The target was a putative transcriptional regulator from Pasteurellaceae, possibly a single domain of it.

Target sequence: MIQTHRFDIVKYLDSDEAIAAYLTEIAETGDSNDFIIALGDVARAKGIAEIAQKTGLARESIYKALTNGSKPRFDTVMRIMQALNLKPQYAMHSN

Starting minibinder: MNYKELEDMLSELTENFEEVENSDLSPEEKLEKIDELQEELEELMRLKEENGVKGKLLAEAMEDTREDLAEYREEVEAELAAQ

Backbone model:
Amino acid sequence: MIQTHRFDIVKYLDSDEAIAAYLTEIAETGDSNDFIIALGDVARAKGIAEIAQKTGLARESIYKALTNGSKPRFDTVMRIMQALNLKPQYAMHSN
Amino acid sequence: MNYKELEDMLSELTENFEEVENSDLSPEEKLEKIDELQEELEELMRLKEENGVKGKLLAEAMEDTREDLAEYREEVEAELAAQ
């Protein structure tokens, strides 16, 4: 018997490709709060300690920035994304 | 209905599944609860498609849950048959 059947999206974020697809879909279909939460899921999948090391942010600061309802500064978000090796790409949508 | 709302619904479903597994319910009562969970999961999959949520990872998670429910149902059915 499997010990836990509770859903956690982090279990499925097991490759850079999966991570990029997840964040892209959330960015296209959700609001900014949804994206912050999704970025938090990615940070947990990759390891908060490594992100803290690369950004110079305390682990607690990363947790607070990526909490539901948080409104982190955009430069904080970009620093976290850069630490995760994520580079946004932009495309113009047709009307 | 968006991706995160569907994720939350799947999370609640799998919480309820764990509660059934850990309960003192009889095999017959467990089968009734499993029926409800399986119906809810099929509804959730339908809602995902209807709302155009591609969610490849979410689809994988839903399919994993479907398989887990089916496997547990077989275990409970075996317990019932052994009575």
């Amino acid at each position: 018997m499997i010990q836990t059947h509770r859903f956690d999206i982090v279990k499925y974020l097991d490759s850079d490709e999966a991570i990029a697809a997840y964040l892209t879909e959330i960015a296209e279909t959700g609001d900014s709060n949804d994206f912050i939460i999704a970025l938090g899921d990615v940070a947990r999948a990759k390891g908060i300690a490594e992100i803290a090391q690369k950004t110079g942010l305390a682990r607690e600061s990363i947790y607070k920035a990526l909490t539901n309802g948080s409104k982190p500064r955009f430069d904080t978000v970009m620093r976290i994304m850069q630490a995760l090796n994520l580079k946004p790409q932009y495309a113009m949508h047709s009307n | 209905m968006n991706y995160k709302e569907l994720e939350d619904m799947l999370s609640e479903l799998t919480e309820n599944f764990e509660e059934v597994e850990n309960s003192d319910l009889s095999p017959e009562e467990k089968l009734e609860k499993i029926d409800e969970l399986q119906e809810e999961l099929e509804e959730l999959m339908r809602l995902k498609e209807e709302n155009g949520v591609k969610g490849k990872l979410l689809a994988e998670a839903m399919e994993d849950t479907r398989e887990d429910l089916a496997e547990y149902r077989e275990e409970v059915e075996a317990e019932l048959a052994a009575q």

All structures and effects on binding described here were computational predictions, not measurements.

## Round 1: Lys4Tyr

Lys4Tyr, in the binder's helix 1, was expected to hurt binding. The lysine had rested against target Ile26 and Asp34 and formed a salt bridge with target Asp41. Tyrosine could not supply that charge, but the variant could not be reliably placed on the target, so the cause was uncertain. The starting design remained the template, the best design so far and the basis for further replacements.

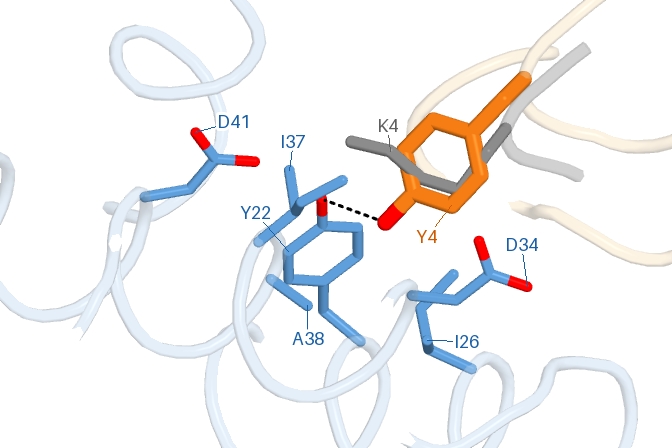
Lys4Tyr near target Ile26, Asp34 and Asp41, with the old side chain gray, the new one orange and target residues blue. These views use one predicted model apiece and draw its polar contacts as dashes; the text follows the consensus of the predictions, so the two can differ.

## Round 2: Leu57Ala

Leu57Ala, in helix 3, was expected to make little difference and was not kept. Leucine had nestled among target Ile9, Tyr12, Leu13, Ala18 and Tyr22, whereas alanine only grazed Ile9 and Tyr12. Binder Gly55 also lost its backbone hydrogen bond to target Glu25. Leucine's hydrophobic bulk apparently mattered less than its contacts suggested.

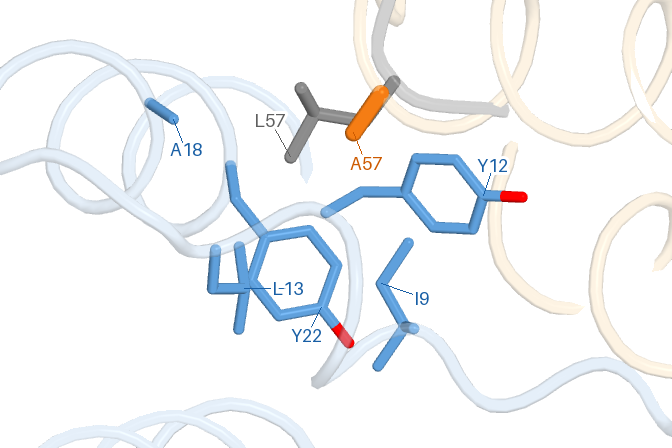
Leu57Ala among target Ile9, Tyr12, Leu13 and Tyr22.

## Round 3: Glu18Asp

Predicted binding stayed about level with Glu18Asp in helix 1, so the template stood. The shorter acid preserved the salt bridge to target Arg6, which may explain the tolerance, and added a hydrogen bond to the backbone of target His5.

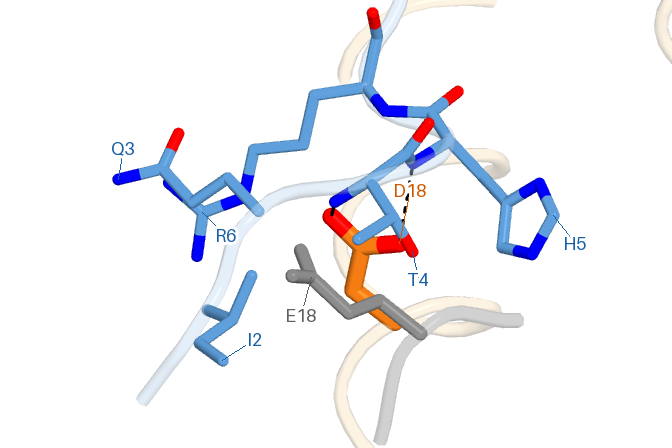
Glu18Asp beside target His5 and Arg6.

## Round 4: Leu10Phe, Glu18Asp, Gly55Thr

Leu10Phe and Glu18Asp in helix 1, with Gly55Thr in a loop, were expected to help, and this design became the template. Like leucine, binder Phe10 lay against target Phe7. Binder Asp18 kept the bridge to target Arg6 and hydrogen-bonded to target Thr4, while binder Thr55 added packing to the existing backbone bond with target Glu25. Polar links to target Tyr22, Asp34 and Asp41 were lost. Glu18Asp alone had been neutral, so the gain probably required at least one of the other replacements.

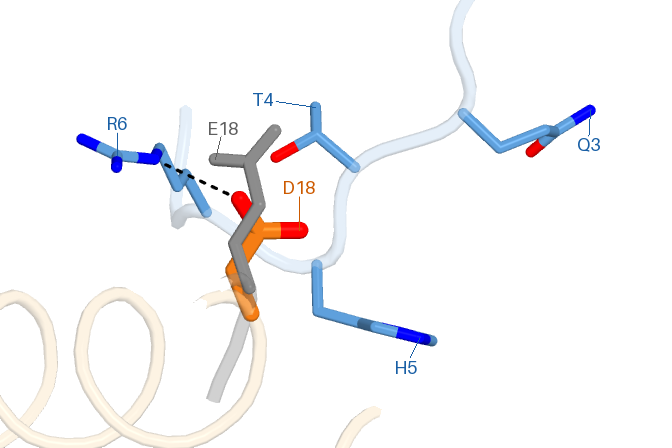
Glu18Asp with target Thr4, His5 and Arg6.

## Round 5: Phe10Tyr, Phe17Trp, Leu57His

Together, Phe10Tyr, Phe17Trp and Leu57His were expected to hurt greatly and were dropped. The old side chains had met target Phe7, His5 and the patch around Ile9, respectively. Adding polar groups at hydrophobic contacts may have been costly, but no dependable model of the complex emerged to show it.

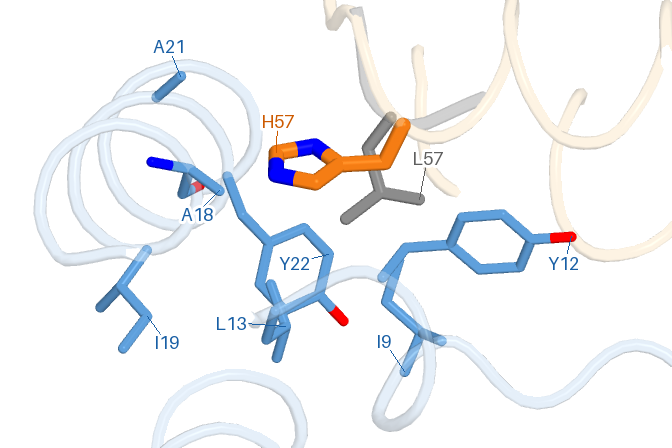
Leu57His near target Ile9, Tyr12 and Tyr22.

## Round 6: Lys4Tyr

On the current template, Lys4Tyr was again expected to hurt and was set aside. Lysine had touched target Ile26 and Asp34; tyrosine instead leaned on target Ile37 and hydrogen-bonded to target Asn68. This template already lacked the bridge from position 4 to target Asp41, so its loss could not explain the result.

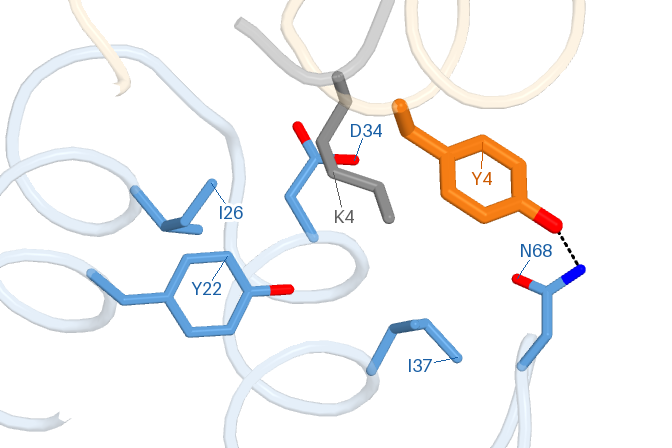
Lys4Tyr near target Asp34, Ile37 and Asn68.

## Round 7: Glu7Arg

The charge reversal Glu7Arg, in helix 1, was expected to help and was carried forward. Arginine retained glutamate's contact with target Phe7 and added a hydrogen bond to target Tyr22 and a salt bridge to target Asp41. Pairing with that acid probably outweighed the nearness of the target's positive Arg44.

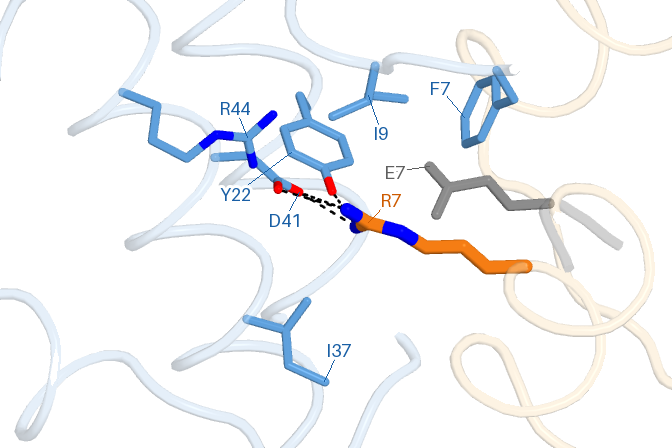
Glu7Arg among target Phe7, Tyr22, Asp41 and Arg44.

## Round 8: Arg7Lys, Glu15Leu, Asp18Tyr

Little net change was expected from Arg7Lys, Glu15Leu and Asp18Tyr, all in helix 1, and none was kept. Binder Lys7 held the bridge to target Asp41 but lost target Phe7 and Tyr22. Binder Leu15 still touched target Arg6, while binder Tyr18 gave up the Arg6 bridge and engaged target His5. A new bridge from binder Glu12 to target Arg6 may have compensated.

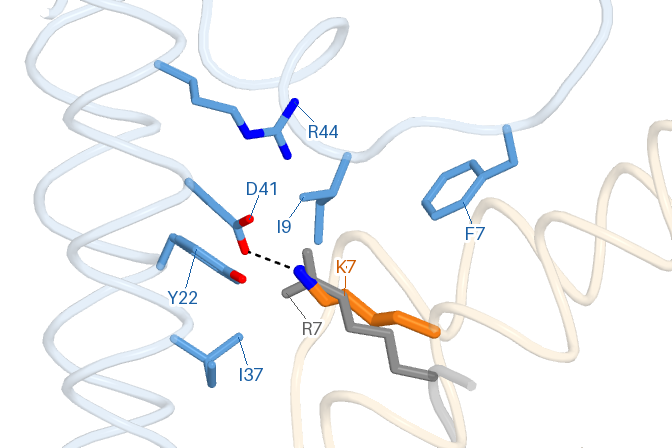
Arg7Lys near target Phe7, Tyr22 and Asp41.

## Round 9: Asn2Leu, Lys4Thr, Ala61Leu

Asn2Leu near the N-terminus, Lys4Thr in helix 1 and Ala61Leu in helix 3 were expected to hurt badly and were discarded. Position 2 stayed peripheral. Binder Thr4 exchanged contact with target Ile37 and Asn68 for hydrogen bonding to target Asp34, and binder Leu61 reached target Ile9 as well as Phe7 and Tyr12. Binder Arg7 lost its bond to target Tyr22, but no single cause could be isolated.

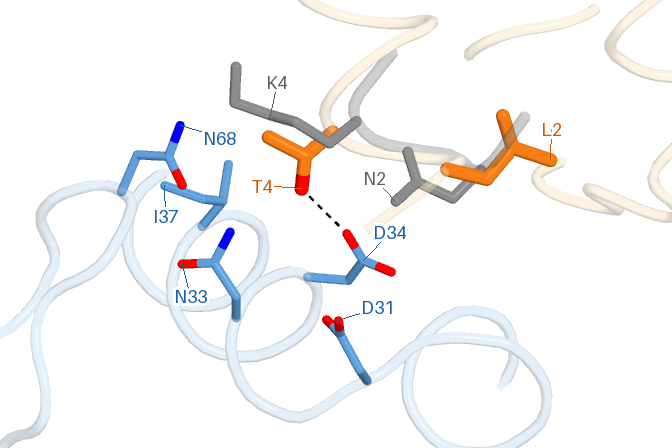
Lys4Thr and Asn2Leu near target Asp31, Asp34 and Ile37.

## Round 10: Thr14Asp, Glu21Pro, Asp64Tyr

The combination of Thr14Asp, Glu21Pro and Asp64Tyr was expected to hurt severely, and the template stayed. The original residues had hydrogen-bonded to the target's Phe7 backbone, His5 and Tyr12, respectively. The variant had no trustworthy bound arrangement. Losing those bonds, or disturbing helix 1 with proline, could have contributed.

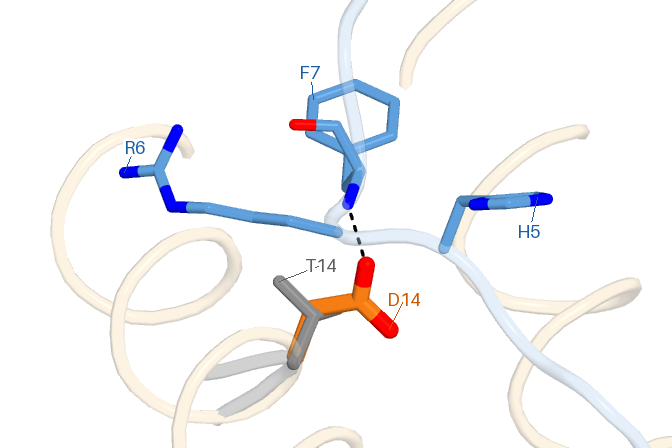
Thr14Asp beside target His5, Arg6 and Phe7.

## Round 11: Lys56Arg, Asp64Thr

In helix 3, Lys56Arg with Asp64Thr was expected to hurt and was not adopted. Binder Arg56 kept the backbone bond to target Glu25 but no longer packed against it. Binder Thr64 made no lasting contact, so the missing hydrogen bond to target Tyr12 was a plausible cost.

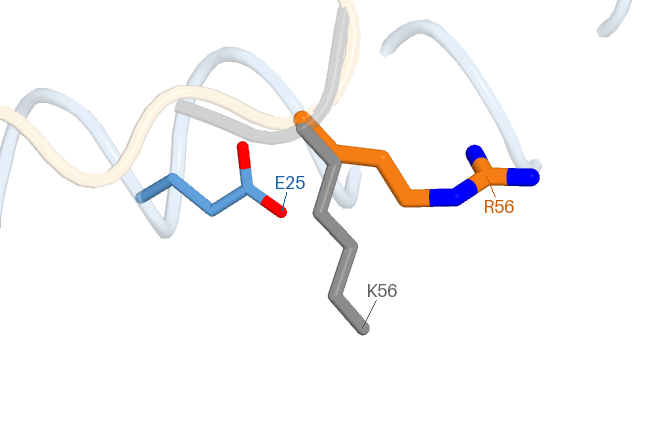
Lys56Arg beside target Glu25.

## Round 12: Lys4Arg, Glu21Lys, Lys56Glu

Lys4Arg, Glu21Lys and Lys56Glu were expected to hurt considerably and were dropped. Binder Arg4 left target Asn68 and gained salt bridges to target Asp31 and Asp34. However, binder Lys21 lost the bond to target His5, and binder Glu56 put an acid against target Glu25. Either might have outweighed the new bridges.

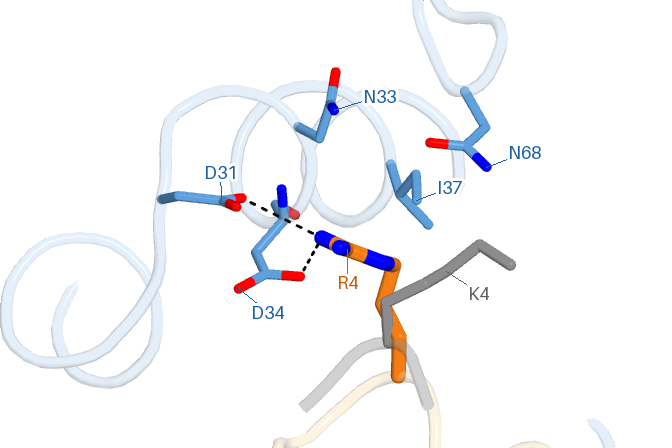
Lys4Arg near target Asp31, Asp34 and Ile37.

## Round 13: Glu5Asp, Phe10Leu, Glu60Asp

Shrinking side chains through Glu5Asp, Phe10Leu and Glu60Asp was expected to hurt, leaving the template unchanged. Position 5 remained out of steady contact, and positions 10 and 60 still met target Phe7 and Tyr12, respectively. These contacts explained little, although elsewhere binder Arg7 lost its bond to target Tyr22.

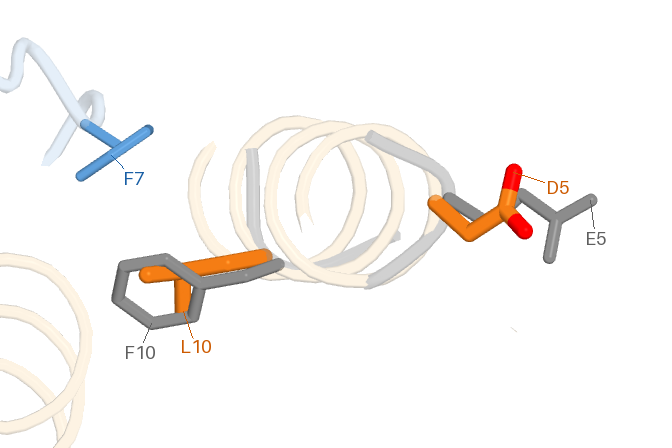
Phe10Leu and Glu5Asp with target Phe7.

## Round 14: Lys4Asn, Thr14Glu

Lys4Asn with Thr14Glu was expected to hurt sharply and was discarded. Binder Lys4 had touched target Ile37 and Asn68, and binder Thr14 had fitted against target Arg6 and Phe7. The variant's placement was unresolved. As in round 10, an acid at position 14 may have suited the nearby target backbone poorly, though neither round isolated it.

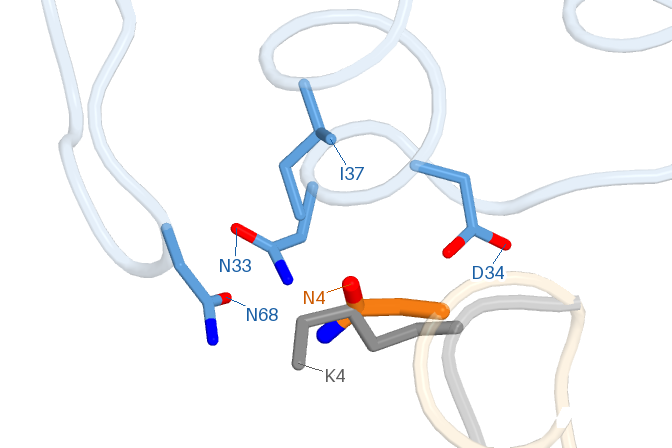
Lys4Asn near target Asp34, Ile37 and Asn68.

## Round 15: Asn22Met, Asp64Trp

Asn22Met in helix 1 and Asp64Trp in helix 3 were expected to hurt greatly, and neither was kept. Position 22 had no stable target contact before or after. Tryptophan lost aspartate's bond to target Tyr12 and found no substitute, a likely contributor. Binder Asp18 also lost its bridge to target Arg6, while binder Glu15 gained one.

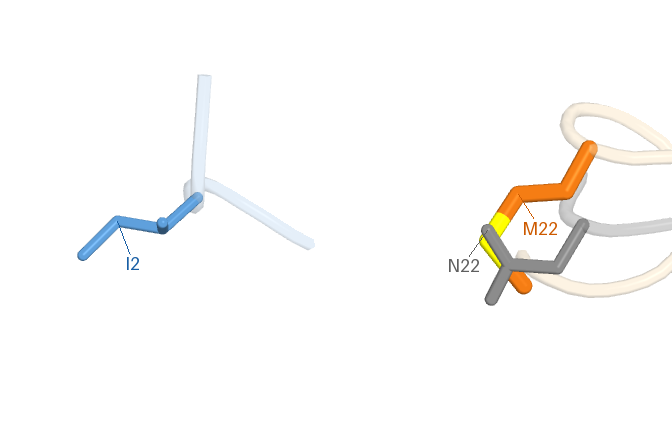
Asn22Met with target Ile2.

## Round 16: Asn2Thr, Leu57Ala

Paired, Asn2Thr and Leu57Ala were expected to help, and both entered the template. Position 2 still only brushed target Asp31 and Asp34. Alanine kept target Ile9 but gave up Tyr12, Leu13 and Tyr22, while binder Thr55 gained contact with target Ile26. The contacts did not clearly explain the gain, and Leu57Ala alone had been neutral on the starting design.

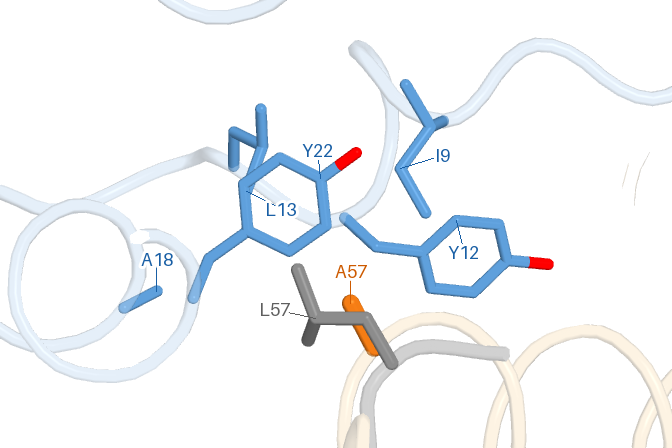
Leu57Ala near target Ile9, Tyr12, Leu13 and Tyr22.

## Round 17: Lys4Tyr, Asp68Ser

Lys4Tyr with Asp68Ser, the latter in helix 3, was expected to leave binding much the same, so the template stood. Tyrosine reproduced lysine's backbone bond to target Asp34 and its contacts with target Ile37 and Asn68, perhaps explaining why it was tolerated here. Serine lost aspartate's hydrogen bond to target His5 and scarcely reached that ring.

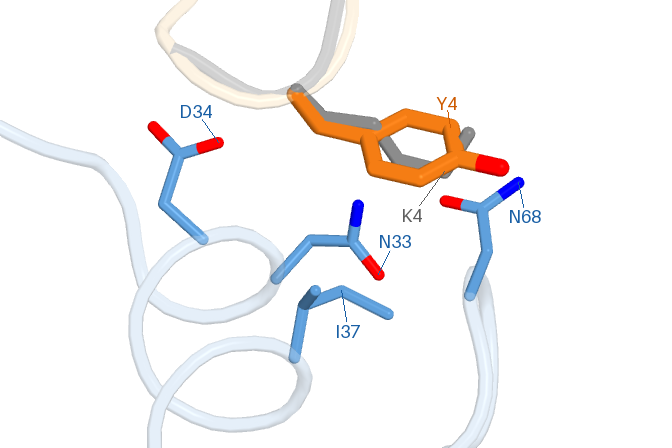
Lys4Tyr beside target Asp34, Ile37 and Asn68.

## Round 18: Asp64Phe

On its own, Asp64Phe was expected to hurt and was not kept. Phenylalanine still lay against target Tyr12 but could not hydrogen-bond to it as aspartate had. Packing apparently could not replace that bond, consistent with the poorer predictions for designs carrying tyrosine, threonine or tryptophan here.

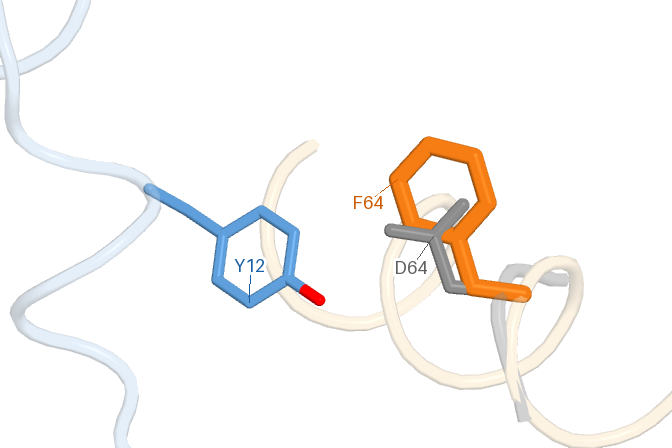
Asp64Phe beside target Tyr12.

## What the predictions favored

The best design came from round 16 and was predicted to bind far better than the start. It carried Asn2Thr, Glu7Arg, Leu10Phe, Glu18Asp, Gly55Thr and Leu57Ala.

Final sequence: MTYKELRDMFSELTENFDEVENSDLSPEEKLEKIDELQEELEELMRLKEENGVKTKALAEAMEDTREDLAEYREEVEAELAAQ

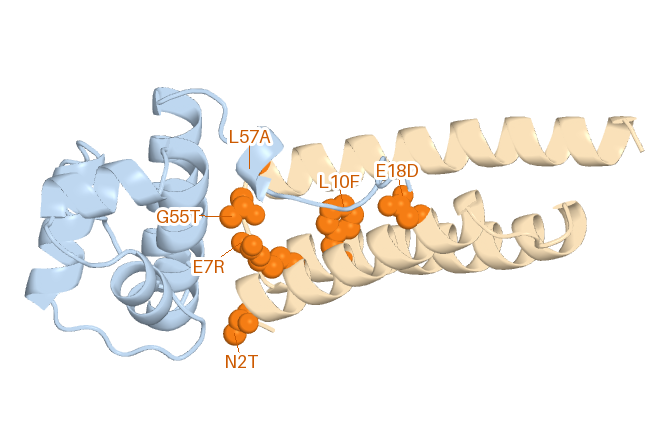
The final complex, with the target pale blue, the binder pale orange and side chains differing from the start as orange spheres.

Single replacements gave the clearest preferences: arginine at binder position 7, reaching target Asp41 and Tyr22, and aspartate at 64, hydrogen-bonding to target Tyr12.

In the confidently modelled final interface, target Phe7 was surrounded by the binder's nonpolar Phe10, Leu58 and Ala61 and by its Thr14, a small polar residue that also bonded to the target backbone. Binder Tyr3 and Thr55 covered target Tyr22 and Ile26. Target His5 met the binder's aromatic Phe17 and its acids at 18, 21 and 68. Alanine sufficed at 57.

The predictions favored keeping lysine at binder position 4, although tyrosine was tolerated in one setting. They argued against giving up the hydrogen bond at 64, even for aromatic packing. Less certainly, because these came only in combinations, they also disfavored acids at 14 and proline or lysine at 21.